A lone tryptophan, set in a helix among arginines and glutamates, distinguishes this site on a nuclear transport factor 2 family protein from Herbidospora. The binder is a 123-residue nanobody. Every structure and every change in binding described here is a computed prediction, with no measurement behind it.

Target sequence: MDPLLPAIQQMIDATNRGDGDALLGAFAEDAVVNVFGRTFEGRDRIAEWNERENIGARTTVVVTGARTTGESTTVAVTVSGEGYNGPGTLTFRTHDTLIDRLDIT

Starting nanobody: QVQLQESGGGLVQPGGSLRLSCAASGFTFSDYDMSWVRQAPGEGREWVSDIYAKRSRPFYADSVKGRFTIARDNVKNTLYLLMDSLKSDDTAVYYCARPPKKRGPLGGFYDHWGQGTQVTVSS

A model of the two together, with the target as the first chain:
């Protein structure tokens, strides 16, 4: 398992401790989160998604694998919380030390 | 038993308008976020719009933003999609879909789907 870049580790740790400000700080200002085709562009929209569907659903993320190719990191996870519980895939793209895109599949 | 039933589809020329309705029963409609999802012939399902149970601004796919409006009437238990400036690319079966009551970060799933209503935009 490849080591996670600091912004990716920050986003996951912030999710697990319920820290919305730290989570948003991991994302670029113009970042995009894509959840099965539903897109949330910019920190304001990402904050709304996080408050309703991530931290607000009391999500816990356990990393089960990670692979980085170029600026793309694919992280295999197990998710638990008030929503769906089970495996998932988080694909992060980073630029200038921040996450500029997260695809959840 | 949860039921979602769409209506209001039809044949319309480019630039035209339609209003879709989705009658909901068998659950407390006002407690649930609701979605419109569409499927064009030979393609996968494409998310169109979300409206939340609590007051919040709706979300729209980029392909429909500025042209479509989602609305709900919690007294009539009805979800709406107001479609303006229709294009041929909007031709699809439109589905009313109910996400789980608690939608987590893997929120690409829906508990229930309606049967769909056909929208056809052609000259």
């Amino acid at each position: 398992m490849d080591p996670l870049l600091p912004a990716i580790q920050q986003m996951i740790d912030a999710t697990n401790r319920g820290d919305g400000d730290a989570l948003l700080g991991a994302f670029a200002e113009d970042a995009v989160v894509n959840v099965f085709g539903r897109t949330f562009e910019g920190r304001d929209r990402i904050a709304e998604w996080n408050e309703r569907e991530n931290i607000g659903a009391r999500t816990t993320v356990v990393v089960t694998g990670a692979r980085t190719t170029g600026e793309s990191t694919t992280v295999a996870v197990t998710v638990s919380g008030e929503g769906y519980n089970g495996p998932g895939t988080l694909t992060f793209r980073t630029h200038d030390t921040l996450i500029d895109r997260l695809d959840i599949t | 038993q949860v039921q979602l039933q769409e209506s209001g589809g039809g044949l319309v020329q480019p630039g035209g308008s339609l209003r879709l309705s989705c009658a909901a029963s068998g659950f407390t409609f006002s407690d649930y976020d609701m979605s419109w999802v569409r499927q064009a012939p030979g393609e996968g399902r494409e998310w169109v719009s979300d409206i939340y149970a609590k007051r919040s601004r709706p979300f729209y796919a980029d392909s429909v933003k500025g042209r479509f409006t989602i609305a709900r009437d919690n007294v009539k238990n009805t979800l709406y999609l107001l479609m303006d400036s229709l294009k041929s690319d909007d031709t699809a079966v439109y589905y009313c879909a109910r996400p789980p009551k608690k939608r987590g970060p893997l929120g690409g799933f829906y508990d229930h789907w309606g049967q769909g209503t056909q929208v056809t935009v052609s000259s």

Numbering runs sequentially along each chain and follows no antibody scheme. At the start, the binder's CDR1, CDR2 and nearby framework face a charged patch around target Arg38, Arg45, Glu48 and Arg52, while CDR3 reaches target Val79 and Tyr84. Each mutant is built on, and compared with, the best design so far, called the reference.

## Mutant 1: Ala53

Would proline in place of Ala53 in CDR2 tighten or loosen the grip on the target?

Tighten it, by prediction, so this mutant becomes the reference. Both residues only graze target Arg52. Elsewhere, binder Lys65 gains a salt bridge to target Glu41, and binder Asp33 nears the like-charged target Glu53. Proline may help by stiffening the loop, but its own contacts do not explain the gain.

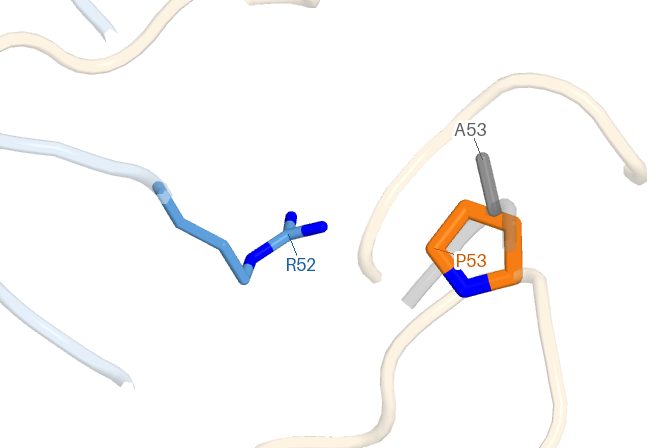
Proline in place of Ala53 beside target Arg52, with the old side chain gray, the new one orange and the target blue. Throughout, dashed lines are the polar contacts of just the one model drawn; the text counts only contacts that most of the models share.

## Mutant 2: Lys102 and Pro105

What do glutamine in place of Lys102 and histidine in place of Pro105 do to affinity?

They sharply reduce predicted affinity, and both are dropped. In the reference's CDR3, Lys102 forms a salt bridge with target Glu82, and Pro105 rests on target Asn54, Thr59 and Val79. The mutant cannot be placed reliably on the target. Lost charge or histidine's bulk could be responsible.

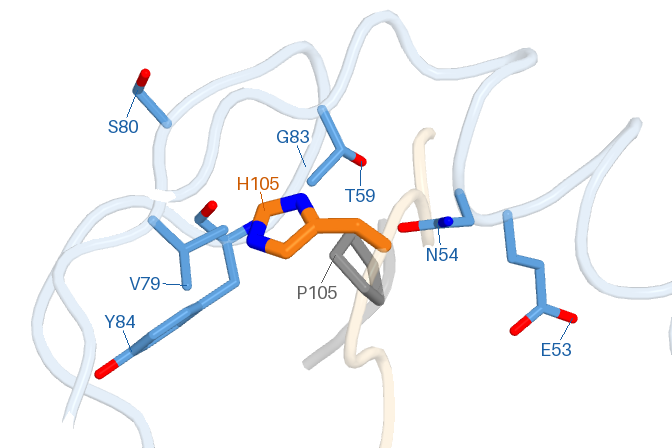
Histidine in place of Pro105, with target residues including Asn54, Thr59 and Val79.

## Mutant 3: Lys102

Imagine a binder that differs from the reference only by leucine in place of Lys102. How would its affinity compare?

Its predicted affinity is lower, so lysine stays. Leucine still lies against target Glu82 but cannot pair with its charge. A new contact between binder Leu106 and target Ile104 apparently fails to repay the lost salt bridge.

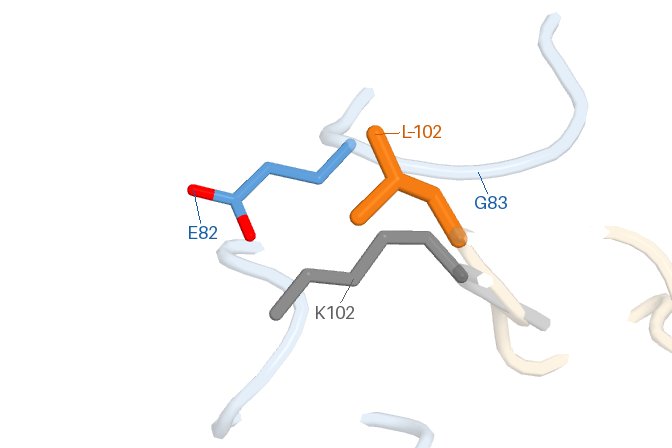
Leucine in place of Lys102, with target Glu82 and Gly83.

## Mutant 4: Asp50 and Phe109

With tyrosine in place of Asp50 and methionine in place of Phe109, in which direction does binding move?

Downward, as modelled, and neither edit is kept. In CDR2, tyrosine touches target Arg38 but gives up aspartate's salt bridge to it. In CDR3, methionine meets target Tyr84, as phenylalanine does. Binder Arg103 and Pro105 also lose their packing against target Arg38 and Val79, respectively. The lost salt bridge is a plausible cost, but neither edit is tested alone.

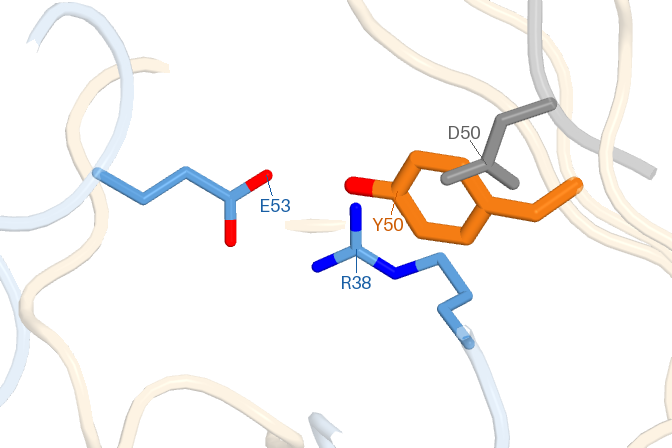
Tyrosine in place of Asp50, with target Arg38 and Glu53.

## Mutant 5: Leu106

Is tryptophan in place of Leu106 in CDR3 an improvement or a regression?

Neither: predicted binding is about on par, and leucine stays. Leucine sits against target Val79, Tyr84 and Gly88. Tryptophan reaches a hydrophobic cluster that includes target Trp49, Val61, Leu90 and Ile104, and hydrogen-bonds to target Asn54 and the Glu53 backbone. Its neighbours rearrange, however, with binder Lys102 no longer packing against target Glu82, nor binder Pro105 against target Asn54. Gains and losses may cancel.

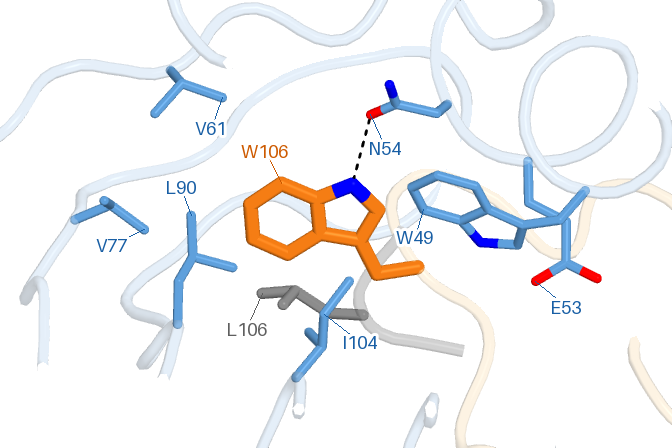
Tryptophan in place of Leu106, with target residues including Trp49, Asn54, Leu90 and Ile104.

## Mutant 6: Asp33

Does alanine in place of Asp33 in CDR1 raise, lower or preserve binding?

It lowers predicted binding and is set aside. Aspartate forms a salt bridge with target Arg52, whereas alanine makes no lasting contact. That bridge seems to be worth more than relief from the like-charged target Glu53, even though binder Tyr52 gains a hydrogen bond to this glutamate.

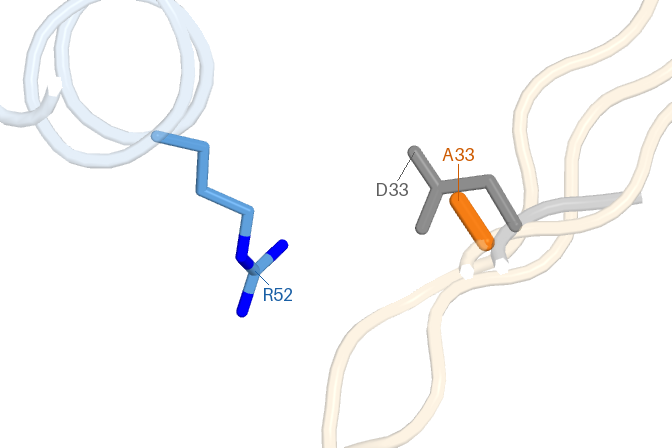
Alanine in place of Asp33, with target Arg52.

## Mutant 7: Tyr52

Would leucine in place of Tyr52 in CDR2 tighten or loosen the grip?

Loosen it, in the model, so tyrosine remains. Both side chains lean on target Arg52, but a flat aromatic ring probably suits arginine's charged end better. The salt bridge from binder Lys65 to target Glu41 also disappears.

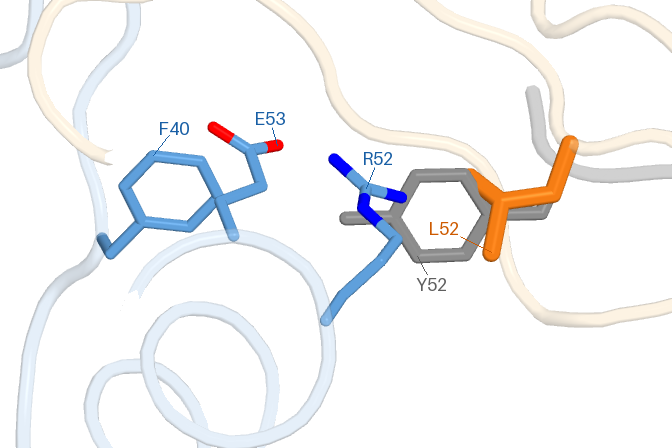
Leucine in place of Tyr52, with target Phe40, Arg52 and Glu53.

## Mutant 8: Gly104

What does tyrosine in place of Gly104 in CDR3 do to affinity?

It greatly reduces computed affinity, and glycine stays. Glycine just brushes target Glu53 and Ala57, and the mutant yields no trustworthy bound structure. There may be no room for a ring, or the loop may need a backbone shape that glycine adopts most easily.

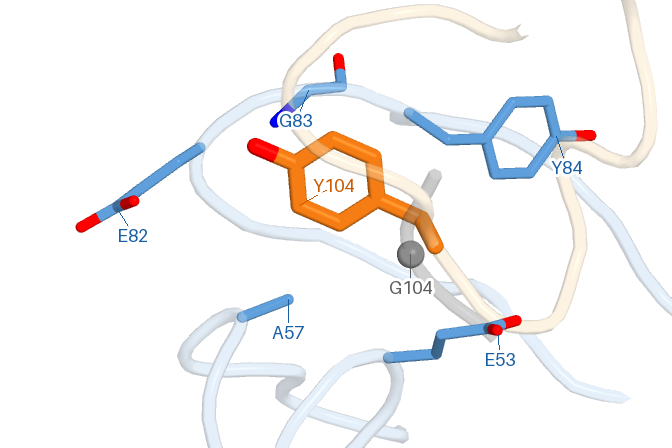
Tyrosine in place of Gly104, with target residues including Glu53, Ala57 and Tyr84.

## Mutant 9: Arg57

Suppose the only edit is leucine in place of Arg57 in CDR2. How does affinity compare?

It is predicted to be lower, and the reference stands. Despite their like charges, binder Arg57 lies against target Arg45 and makes a backbone hydrogen bond to it, while forming salt bridges with target Asp44 and Glu48. Leucine keeps none of these, and binder Pro58 loses its hydrogen bond to target Arg45. Arginine's reach and charge both seem useful.

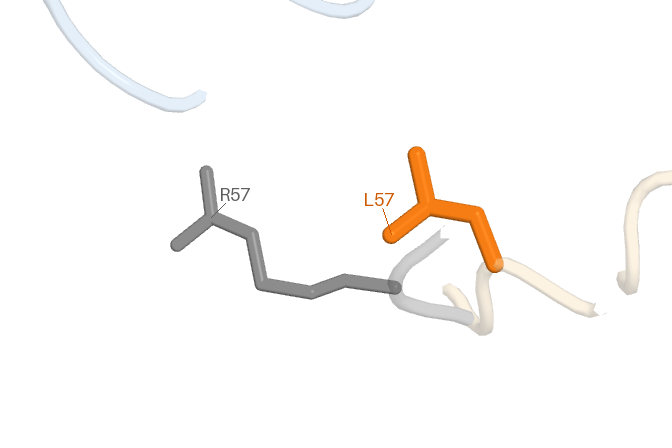
Leucine in place of Arg57, with the old binder laid onto the new pose and no target residue close enough to draw.

## Mutant 10: Pro58

Which way does binding go with glycine in place of Pro58 in CDR2?

Downward, by prediction, so proline is retained. Its backbone hydrogen-bonds to target Arg45, which glycine hardly meets. Glycine has the same carbonyl, so proline's rigidity probably holds that group in position.

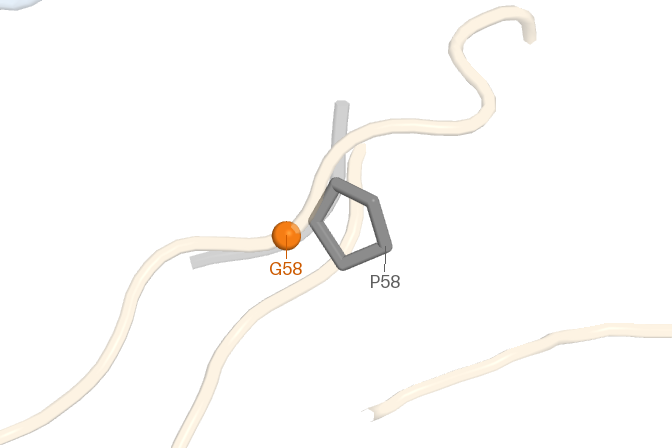
Glycine in place of Pro58, with no target residue near enough to draw.

## Mutant 11: Phe59 and Gly108

Are glutamine in place of Phe59 and leucine in place of Gly108 together an improvement or a regression?

A large predicted regression, and both are discarded. Phe59 in CDR2 nestles against target Phe40, Arg45 and Glu48, while Gly108 in CDR3 skims target Phe36. No dependable pose emerges for the mutant, so lost aromatic packing cannot be separated from possible crowding by leucine.

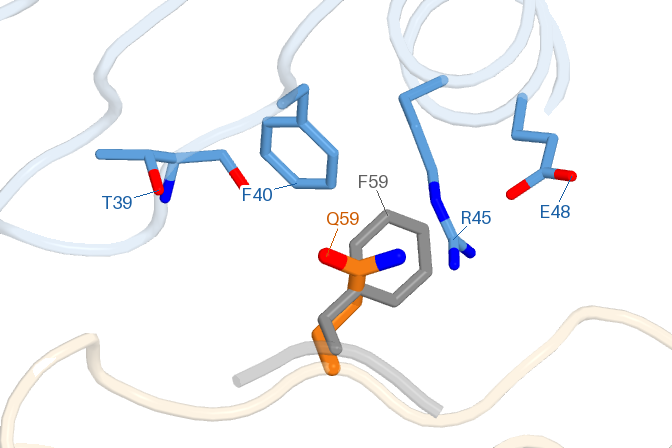
Glutamine in place of Phe59, with target Thr39, Phe40, Arg45 and Glu48.

## Mutant 12: Gly104

Does leucine in place of Gly104 raise, lower or preserve binding?

It lowers modelled binding steeply and is not kept. Glycine's light touch on target Glu53 and Ala57 again gives way to an uncertain pose. Aromatic and aliphatic replacements fare alike, suggesting a limit set by space or backbone shape.

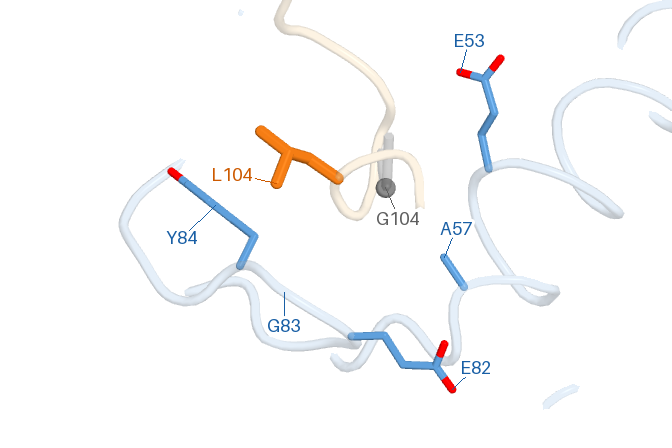
Leucine in place of Gly104, with target residues including Glu53, Ala57 and Tyr84.

## Mutant 13: Pro105

Would leucine in place of Pro105 in CDR3 tighten or loosen the grip?

Tighten it, as computed, and this mutant becomes the reference. Leucine keeps proline's contacts with target Thr59 and Val79, leaves target Asn54, and reaches target Trp49 and Ile104, probably filling the hydrophobic pocket better. It also forms a backbone-to-backbone hydrogen bond with target Glu53, plausibly through the amide hydrogen that proline lacks.

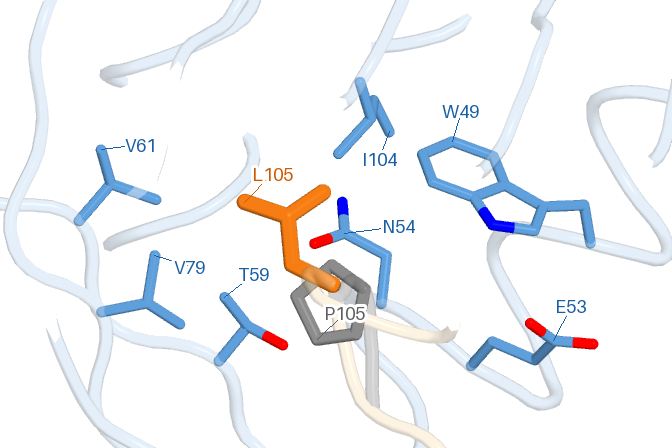
Leucine in place of Pro105, with target residues including Trp49, Glu53, Val79 and Ile104.

## Mutant 14: Leu106

What does asparagine in place of Leu106 do to affinity?

It reduces predicted affinity, so leucine stays. Asparagine still touches target Tyr84 but loses target Val79 and Gly88. Binder Leu105 also loses its backbone bond to target Glu53, and binder Phe109 its packing against target Tyr84. A small polar amide seems ill suited to this largely nonpolar surface.

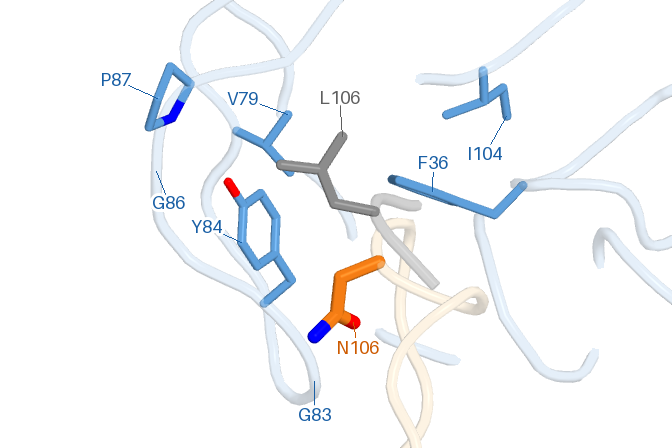
Asparagine in place of Leu106, with target residues including Phe36, Val79 and Tyr84.

## Mutant 15: Pro53 and Leu106

Imagine the reference with alanine in place of Pro53 and asparagine in place of Leu106. How would affinity compare?

It is predicted to be far lower, and the pair is dropped. Asparagine again retains only target Tyr84, which binder Phe109 again leaves. Alanine grazes target Arg52, where proline has no stable contact. The drop exceeds that for asparagine alone, suggesting that alanine adds a cost here, though the contacts do not show why.

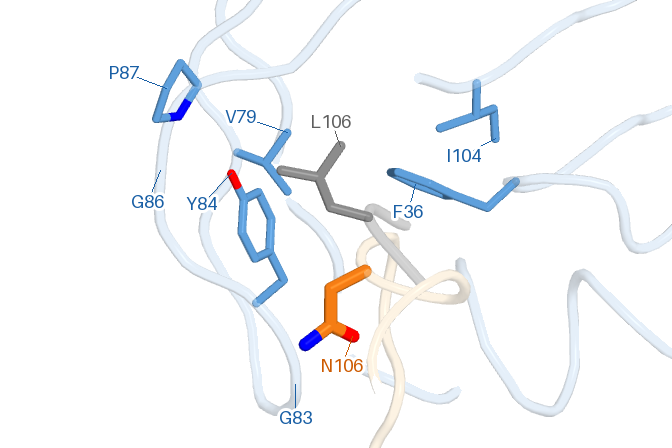
Asparagine in place of Leu106 in the double mutant, with target residues including Val79, Tyr84 and Ile104.

## Mutant 16: Pro53 and Lys54

With alanine in place of Pro53 and aspartate in place of Lys54, in which direction does binding move?

Upward, by prediction, and both edits enter the reference. Neither CDR2 position holds a steady target contact before or after. Nearby, binder Tyr52 gains packing and a hydrogen bond with target Glu48, and binder Asp50 settles against target Arg38, while binder Pro58 and Phe59 lose contacts with target Arg45. The loop may shift, or a more negative charge may suit the target's arginines. Aspartate is never tried alone, so the gain belongs to the pair.

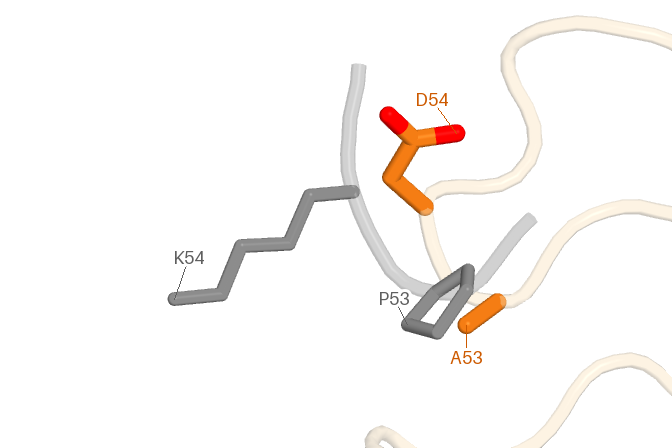
Alanine in place of Pro53 and aspartate in place of Lys54, with no target residue close enough to draw.

## Mutant 17: Tyr52

On this reference, is leucine in place of Tyr52 an improvement or a regression?

A large regression in predicted binding, so tyrosine stays. Leucine still meets target Arg52 but loses the packing and hydrogen bond with target Glu48. Binder Asp50, Arg57 and Phe59 lose packing too. The edit probably costs more than in mutant 7 because tyrosine now does more.

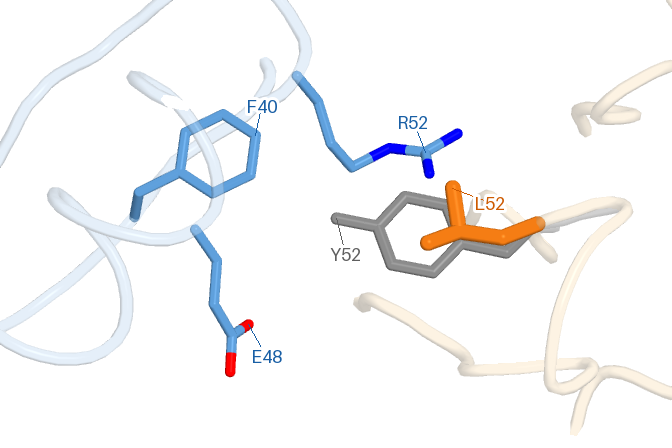
Leucine in place of Tyr52, with target Phe40, Glu48 and Arg52.

## What the target wants

The best design is mutant 16, predicted to bind far better than the start. With position 53 back to alanine, it differs only by aspartate in place of Lys54 and leucine in place of Pro105.

Final nanobody: QVQLQESGGGLVQPGGSLRLSCAASGFTFSDYDMSWVRQAPGEGREWVSDIYADRSRPFYADSVKGRFTIARDNVKNTLYLLMDSLKSDDTAVYYCARPPKKRGLLGGFYDHWGQGTQVTVSS

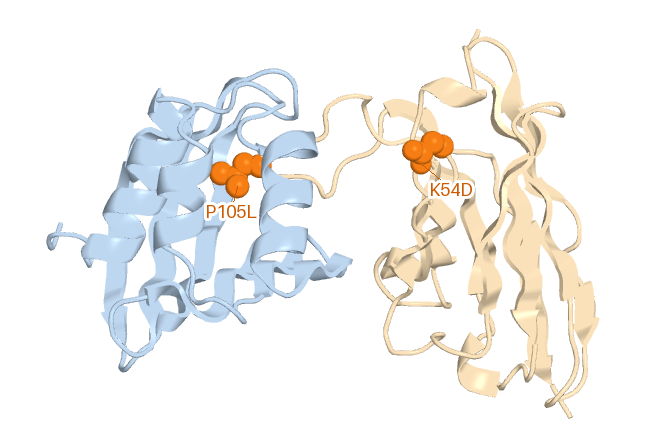
The whole final complex, with the target pale blue, the binder pale orange and the changed side chains, binder Asp54 and Leu105, as orange spheres.

In the binder's CDR3, the predictions favor leucine at 105, reaching target Trp49 while its backbone bonds to target Glu53. They also favor a hydrophobic side chain at 106 against target Val79, where tryptophan does no better than leucine, along with glycine at 104 and lysine at 102 near target Glu82.

Across the charged patch, they favor complementary partners: binder Asp33 for target Arg52, binder Arg57 for target Glu48 and, less certainly, binder Asp50 for target Arg38. In CDR2 they favor the ring and hydroxyl of Tyr52, a rigid Pro58, and Ala53 paired with Asp54. An aromatic residue at binder position 59 looks useful too, though it is only tested in a double edit.

The changes to avoid in the binder, by these predictions, are bulk at 104, a small polar residue at 106, leucine at 52, and neutral replacements for the charged side chains at 33, 57 and 102.